The target is a DUF429 domain-containing protein from Paenibacillus.

Target sequence: MTIQSFVGIDGCKAGWMTVILSTEGNWTAKVYKELSELWRDYGDAKLLLIDMPIGLPSCMTAVRSCDLEARQLLQPKRASSIFSAPIRELLDVSSYSDANALSKQLTSRGLSKQAWFIIPKIRELDQLLQISPIAPKKLRESHPELCFTTLSGAPMLHNKQTEAGYEERIELLELLYPKARTIVQHTLAAYPRKAVARDDIVDALVLAISALLSRGNILTVPFIMERDETGLPMQITYPPKSLAE

Starting minibinder, 93 residues: VNLDDVALIQAVLDVGGIDQSVEAFLDAHAARDEAEELLSGKKSKEAIKREVFQVLGERPERAEALDAAIEERYEERKARRESGEEEDEEEEQ

Nothing here was measured; the structures and outcomes are all computed predictions.

## Step 1: R32E

Binder R32, in helix 3, hydrogen-bonds through its backbone to target Y96 and rests against target K113, putting like charges side by side. The model estimates that R32E boosts binding, and the variant becomes the incumbent, the design on which further substitutions are made. E32 keeps the backbone bond, packs against both residues and forms a salt bridge with K113. The likely reason for the gain is that repulsion has become attraction.

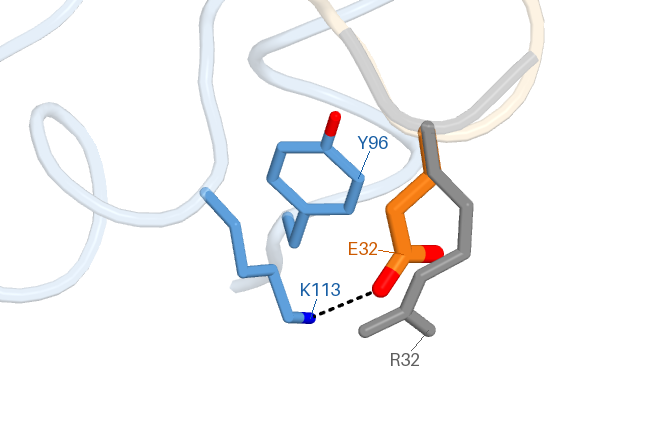
R32E, with the old side chain in gray, the new one in orange, and target Y96 and K113 in blue. Here and below, any dashes link polar atoms that lie close in one sampled model; the text follows the consensus of the predictions, so the two can differ.

## Step 2: A30F

Binder A30, in the loop between helices 2 and 3, only grazes target S112 and K113. A30F greatly improves predicted affinity and joins R32E in the incumbent. F30 itself just brushes target R109, S112 and K113, which hardly explains the effect. Elsewhere, however, new hydrogen bonds link binder D19, D27 and H29 to target N159, K113 and S80, respectively. The ring may help indirectly, by settling how the binder sits.

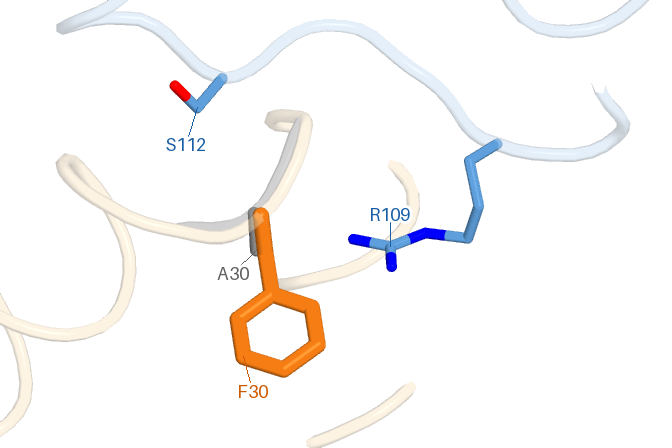
A30F beside target R109 and S112.

## Step 3: E34H

Binder E34, in helix 3, forms a salt bridge with target R109 and a hydrogen bond to the backbone of target G110. It would seem that E34H leaves predicted affinity lower, so the incumbent stands. H34 finds no lasting partner, and both the H29 hydrogen bond to target S80 and the E32 salt bridge to target K113 disappear. A mostly neutral histidine probably cannot replace a carboxylate beside arginine.

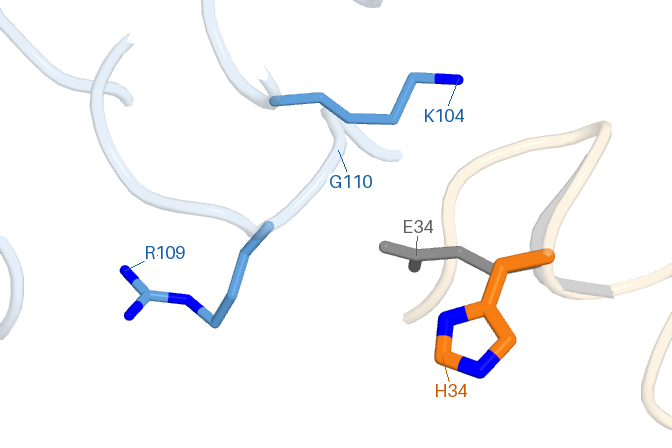
E34H with target K104, R109 and G110.

## Step 4: E58I

Binder E58 lies in the loop after helix 4, in faint contact with target Q75. In the prediction, the E58I change seems to do next to nothing, and it is not kept. I58 is just as loosely associated with Q75, suggesting that neither side chain contributes much.

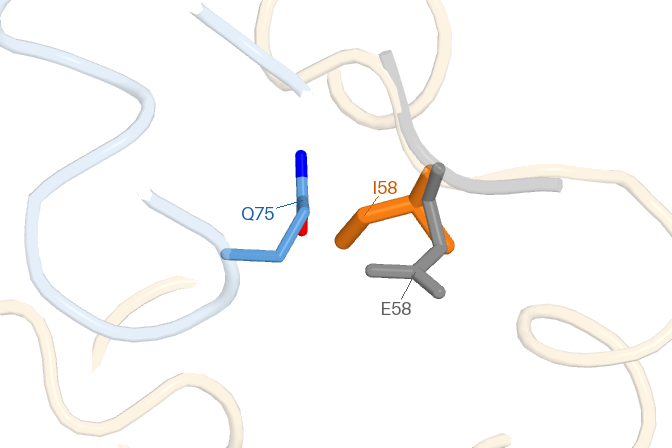
E58I near target Q75.

## Step 5: D33S + E34S + L56K

In binder helix 3, D33 hydrogen-bonds to target N100 and pairs with target K104, while E34 engages target R109 and G110. Binder L56, in helix 4, packs against target S80 and bonds through its backbone to target Q75. Modeling suggests that, with D33S + E34S + L56K, the binder loses much of its affinity. The incumbent stays.

The variant cannot be placed reliably, so its contacts are unknown. Removing acids and adding a lysine plausibly suits this positively charged surface poorly, but the blame cannot be assigned to one substitution.

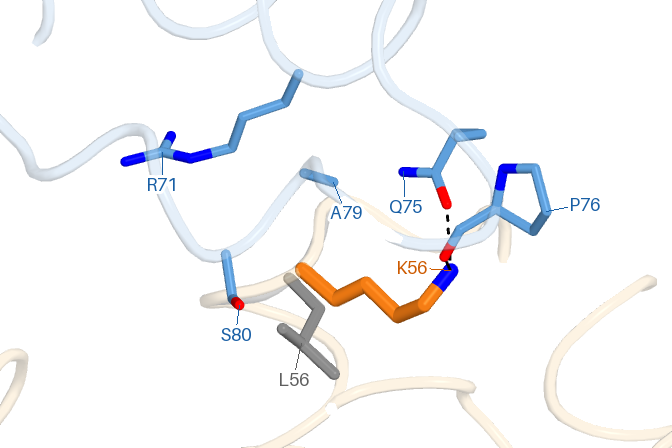
L56K among target R71, Q75, P76, A79 and S80.

## Step 6: I18Q + D19Y + G57T

In the binder's first loop, I18 lies against target K77, while D19 forms a salt bridge with target R78 and hydrogen bonds with target N159. Binder G57, just after helix 4, bonds through its backbone to target Q72. The binder is modified through I18Q + D19Y + G57T, and its predicted affinity falls sharply. None is retained.

Q18 hydrogen-bonds to target S80 and the backbone of P76 and K77, and binder E58 now meets target L68. But Y19 only skims the aspartate's partners, T57 loses the Q72 bond, and binder H29 loses a bond to S80. The added contacts apparently cannot repay these losses.

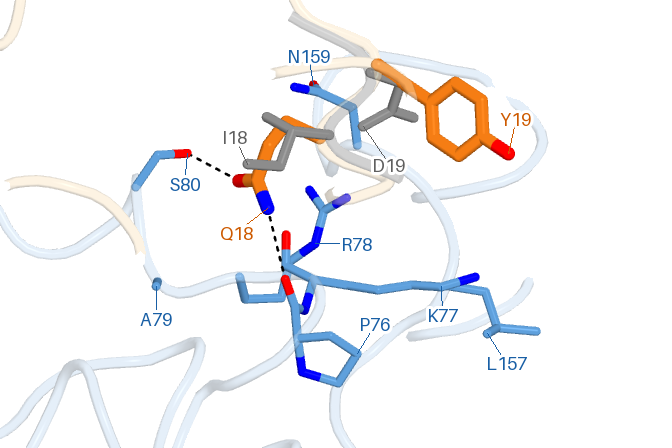
I18Q + D19Y with target residues including P76, K77, R78, S80 and N159.

## Step 7: G17W + H29L + A31L

Binder G17, in the first loop, lightly touches target K77 and R78. Binder H29, in helix 2, hydrogen-bonds to the side chain and backbone of target S80, packs against S80 and F83, and bonds through its own backbone to target R109. Binder A31, in the next loop, rests on target G110. The model estimates that G17W + H29L + A31L greatly diminishes binding, and the incumbent is unchanged.

The binder adopts a different pose, in which none of the new residues holds a stable contact. Losing histidine's polar ring or enlarging the small residues could each disturb the original fit.

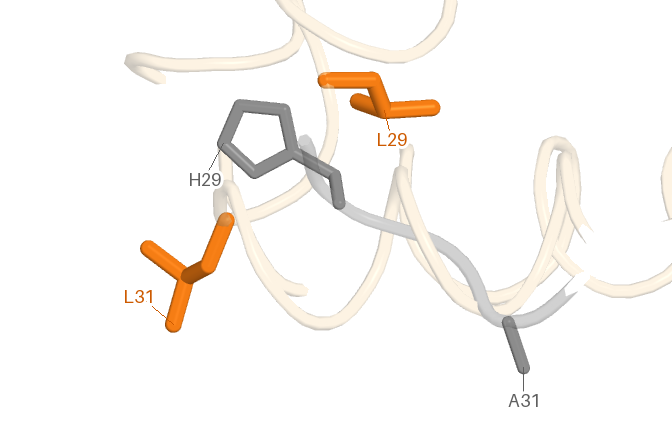
H29L + A31L, with the old binder laid onto the new pose and no target residue close enough to draw.

## Step 8: I18L + H29Y + A31D

Binder I18 normally meets target K77, H29 sits against target S80 and F83, and A31 covers target G110. I18L + H29Y + A31D severely weakens predicted affinity and is set aside.

Each position changes partners on the target: L18 packs against A79, Y29 bonds to the backbone of I82, and D31 engages N100 and K104. Binder Q20 and V55 gain packing against target S80 and R109, but D19 loses its hold on target N159. The interface appears to have slipped into a poorer arrangement, despite a new salt bridge from D31 to K104.

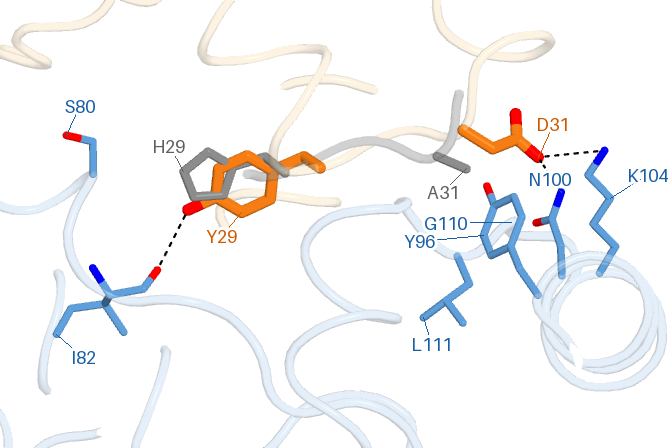
H29Y + A31D with target residues including S80, I82, N100, K104 and G110.

## Step 9: E32R

Binder E32 packs against target Y96 and K113 and forms a salt bridge with the lysine. It would seem that E32R leaves modeled affinity lower, so glutamate stays. R32 retains the Y96 contacts but again puts positive charge beside K113, and binder H29 loses a hydrogen bond to target S80. This reversal supports the charge argument of step 1, now with F30 present.

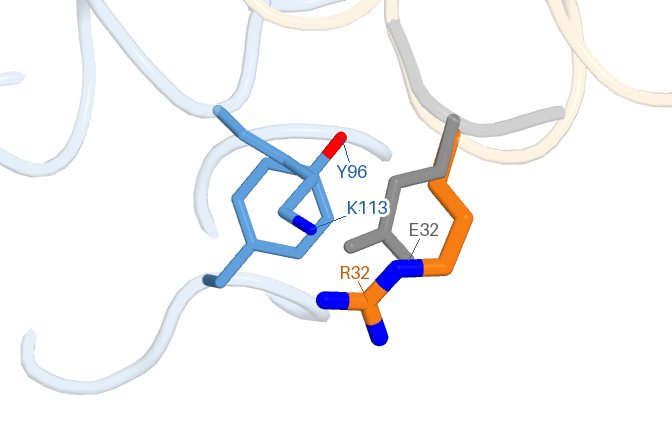
E32R beside target Y96 and K113.

## Step 10: I18W + D19H + F30G

Binder I18 and D19 hold the first loop against target K77, R78 and N159, while F30 lies loosely by target R109, S112 and K113. The I18W + D19H + F30G change seems to hurt predicted binding badly, and the incumbent remains. No trustworthy bound arrangement emerges. Crowding at 18, loss of the acid at 19 and a more flexible loop at 30 are all possible causes that this step cannot separate.

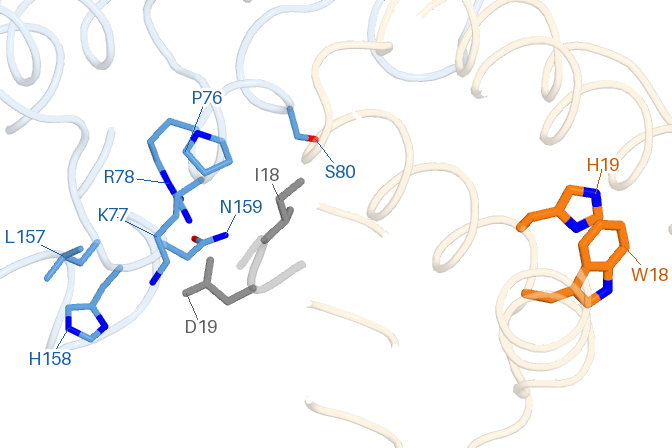
I18W + D19H laid onto the incumbent's pose, with target residues including K77, R78, H158 and N159.

## Step 11: A31E

The methyl group of binder A31 lies against target G110. Modeling suggests that, upon A31E, the binder loses a great deal of affinity, so alanine is kept. The model cannot settle on a placement for the variant. Because glycine lets a partner come very close, there is probably little room here for a long, charged side chain. This result also makes position 31 a plausible contributor in steps 7 and 8.

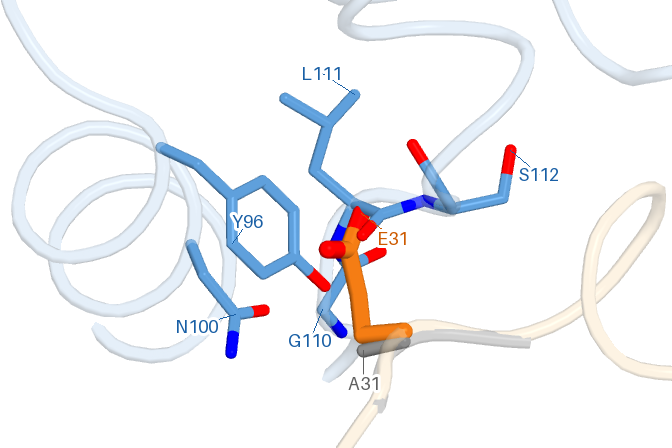
A31E laid onto the incumbent's pose, with target Y96, N100, G110, L111 and S112.

## Step 12: G16I

Binder G16, at the end of helix 1, scarcely reaches target P76 and K77. The binder is modified through G16I, and its predicted affinity holds about steady, so the substitution is not carried forward. I16 packs against P76, and binder I18 gains contact with target S80. There seems to be room for bulk here, though the extra packing brings no clear benefit.

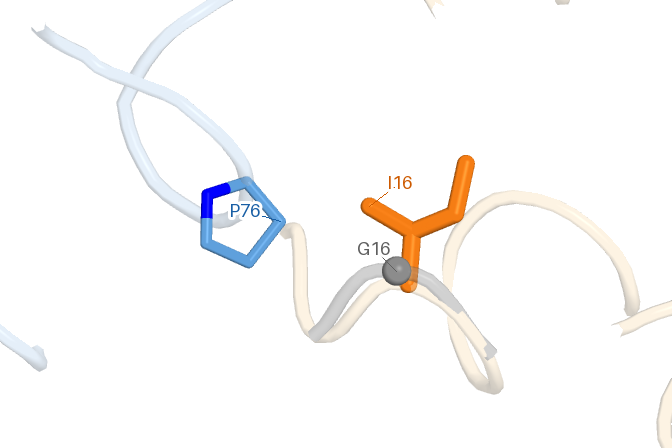
G16I next to target P76.

## Step 13: G16A + G17E + D19S

Binder G16 and G17 skirt the target stretch from P76 to R78, while D19 grips target R78 and N159. The model estimates that G16A + G17E + D19S strongly diminishes binding, and the incumbent stands.

A16 and E17 make only glancing contacts, and S19 keeps neither the salt bridge nor the hydrogen bonds. Binder I18 leaves target K77, and D27 and H29 lose bonds to target K113 and S80. Loss of D19 is a natural suspect, as in steps 6 and 10, although replacing the glycines could also distort the loop.

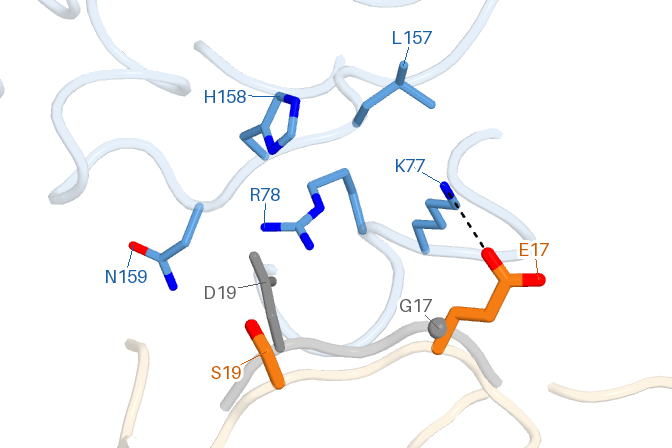
G17E + D19S with target K77, R78, L157, H158 and N159.

## Step 14: H29R

The ring of binder H29 nestles against target S80 and F83 while hydrogen-bonding to the serine. H29R drastically weakens predicted affinity, and histidine stays. The variant has no dependable pose to inspect. Arginine's length and charge probably suit neither this close fit nor its basic surroundings. The leucine and tyrosine variants, though mixed with other substitutions, also fit a preference for a compact polar ring.

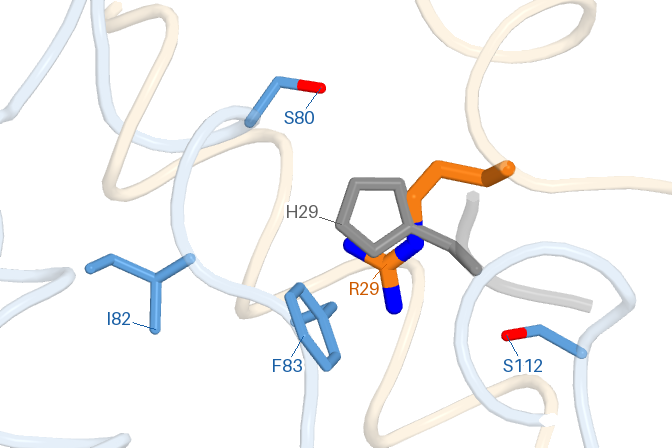
H29R laid onto the incumbent's pose, with target S80, I82, F83 and S112.

## Step 15: G16L + V55A + E58I

Binder G16 and E58 make only slight contact, the former with target P76 and K77 and the latter with target Q75. Binder V55, in helix 4, bonds through its backbone to target R71. In the prediction, the G16L + V55A + E58I change seems to help, and all three enter the incumbent.

L16 packs against P76, A55 only brushes R71, and I58 remains marginal. Binder L56 gains packing against target A79, while E32 loses its packing against target K113. Leucine may fit P76 well, or the smaller A55 may let helix 4 settle. Since neither G16I nor E58I helps alone, and V55A is never tried alone, the credit belongs to the combination.

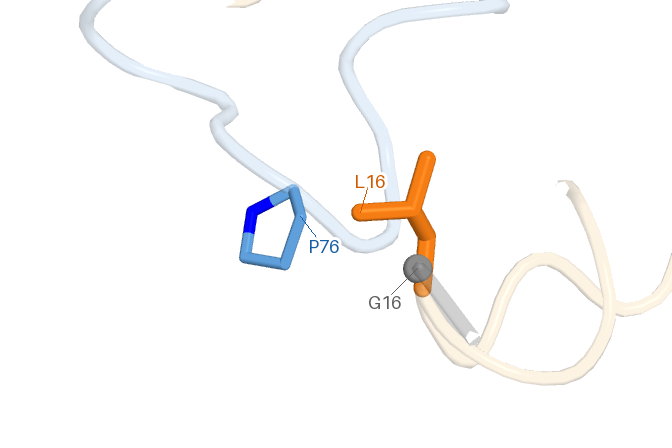
G16L next to target P76.

## What the target wants

The best design overall carries G16L + A30F + R32E + V55A + E58I. It is predicted to bind far better than the start, and its interface is modeled with confidence.

Final sequence: VNLDDVALIQAVLDVLGIDQSVEAFLDAHFAEDEAEELLSGKKSKEAIKREVFQALGIRPERAEALDAAIEERYEERKARRESGEEEDEEEEQ

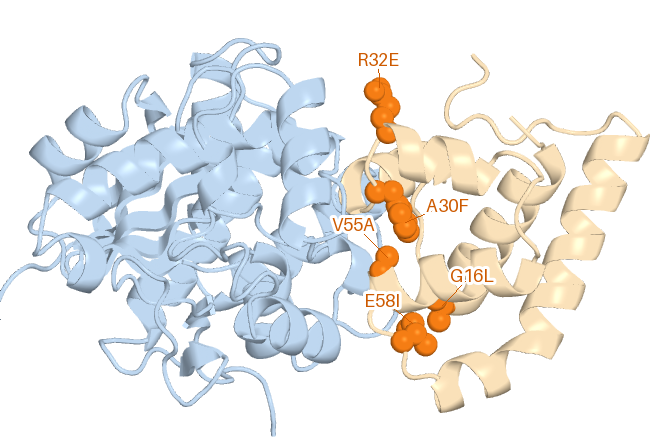
The whole final complex, with the target in pale blue, the binder in pale orange and the side chains that differ from the start as orange spheres.

The predictions favor an interface centered on binder positions 27 to 34. D27 and A28 use their backbones to bond with target S112 to Q114. Position 29 wants histidine against target S80 and F83, position 30 does much better with phenylalanine than alanine, and position 31 is best kept small against target G110. Acids are favored at 32 and 34, near target K113 and R109, although those salt bridges are not evident in the final model. Binder D33, never changed alone, pairs with target K104.

Around this center, the favored designs keep I18 against target K77, Q20 bonded to target S80, and D19 engaging target R78 and N159. They also keep L56 against target S80 and G57 bonded to target Q72. Support for these choices comes from modeled contacts and, except for Q20, combined substitutions. Binder positions 16, 55 and 58 look more forgiving and accept nonpolar side chains.

The predictions argue against adding positive charge opposite this lysine- and arginine-rich surface, removing the acids that pair with it, replacing H29, or enlarging A31.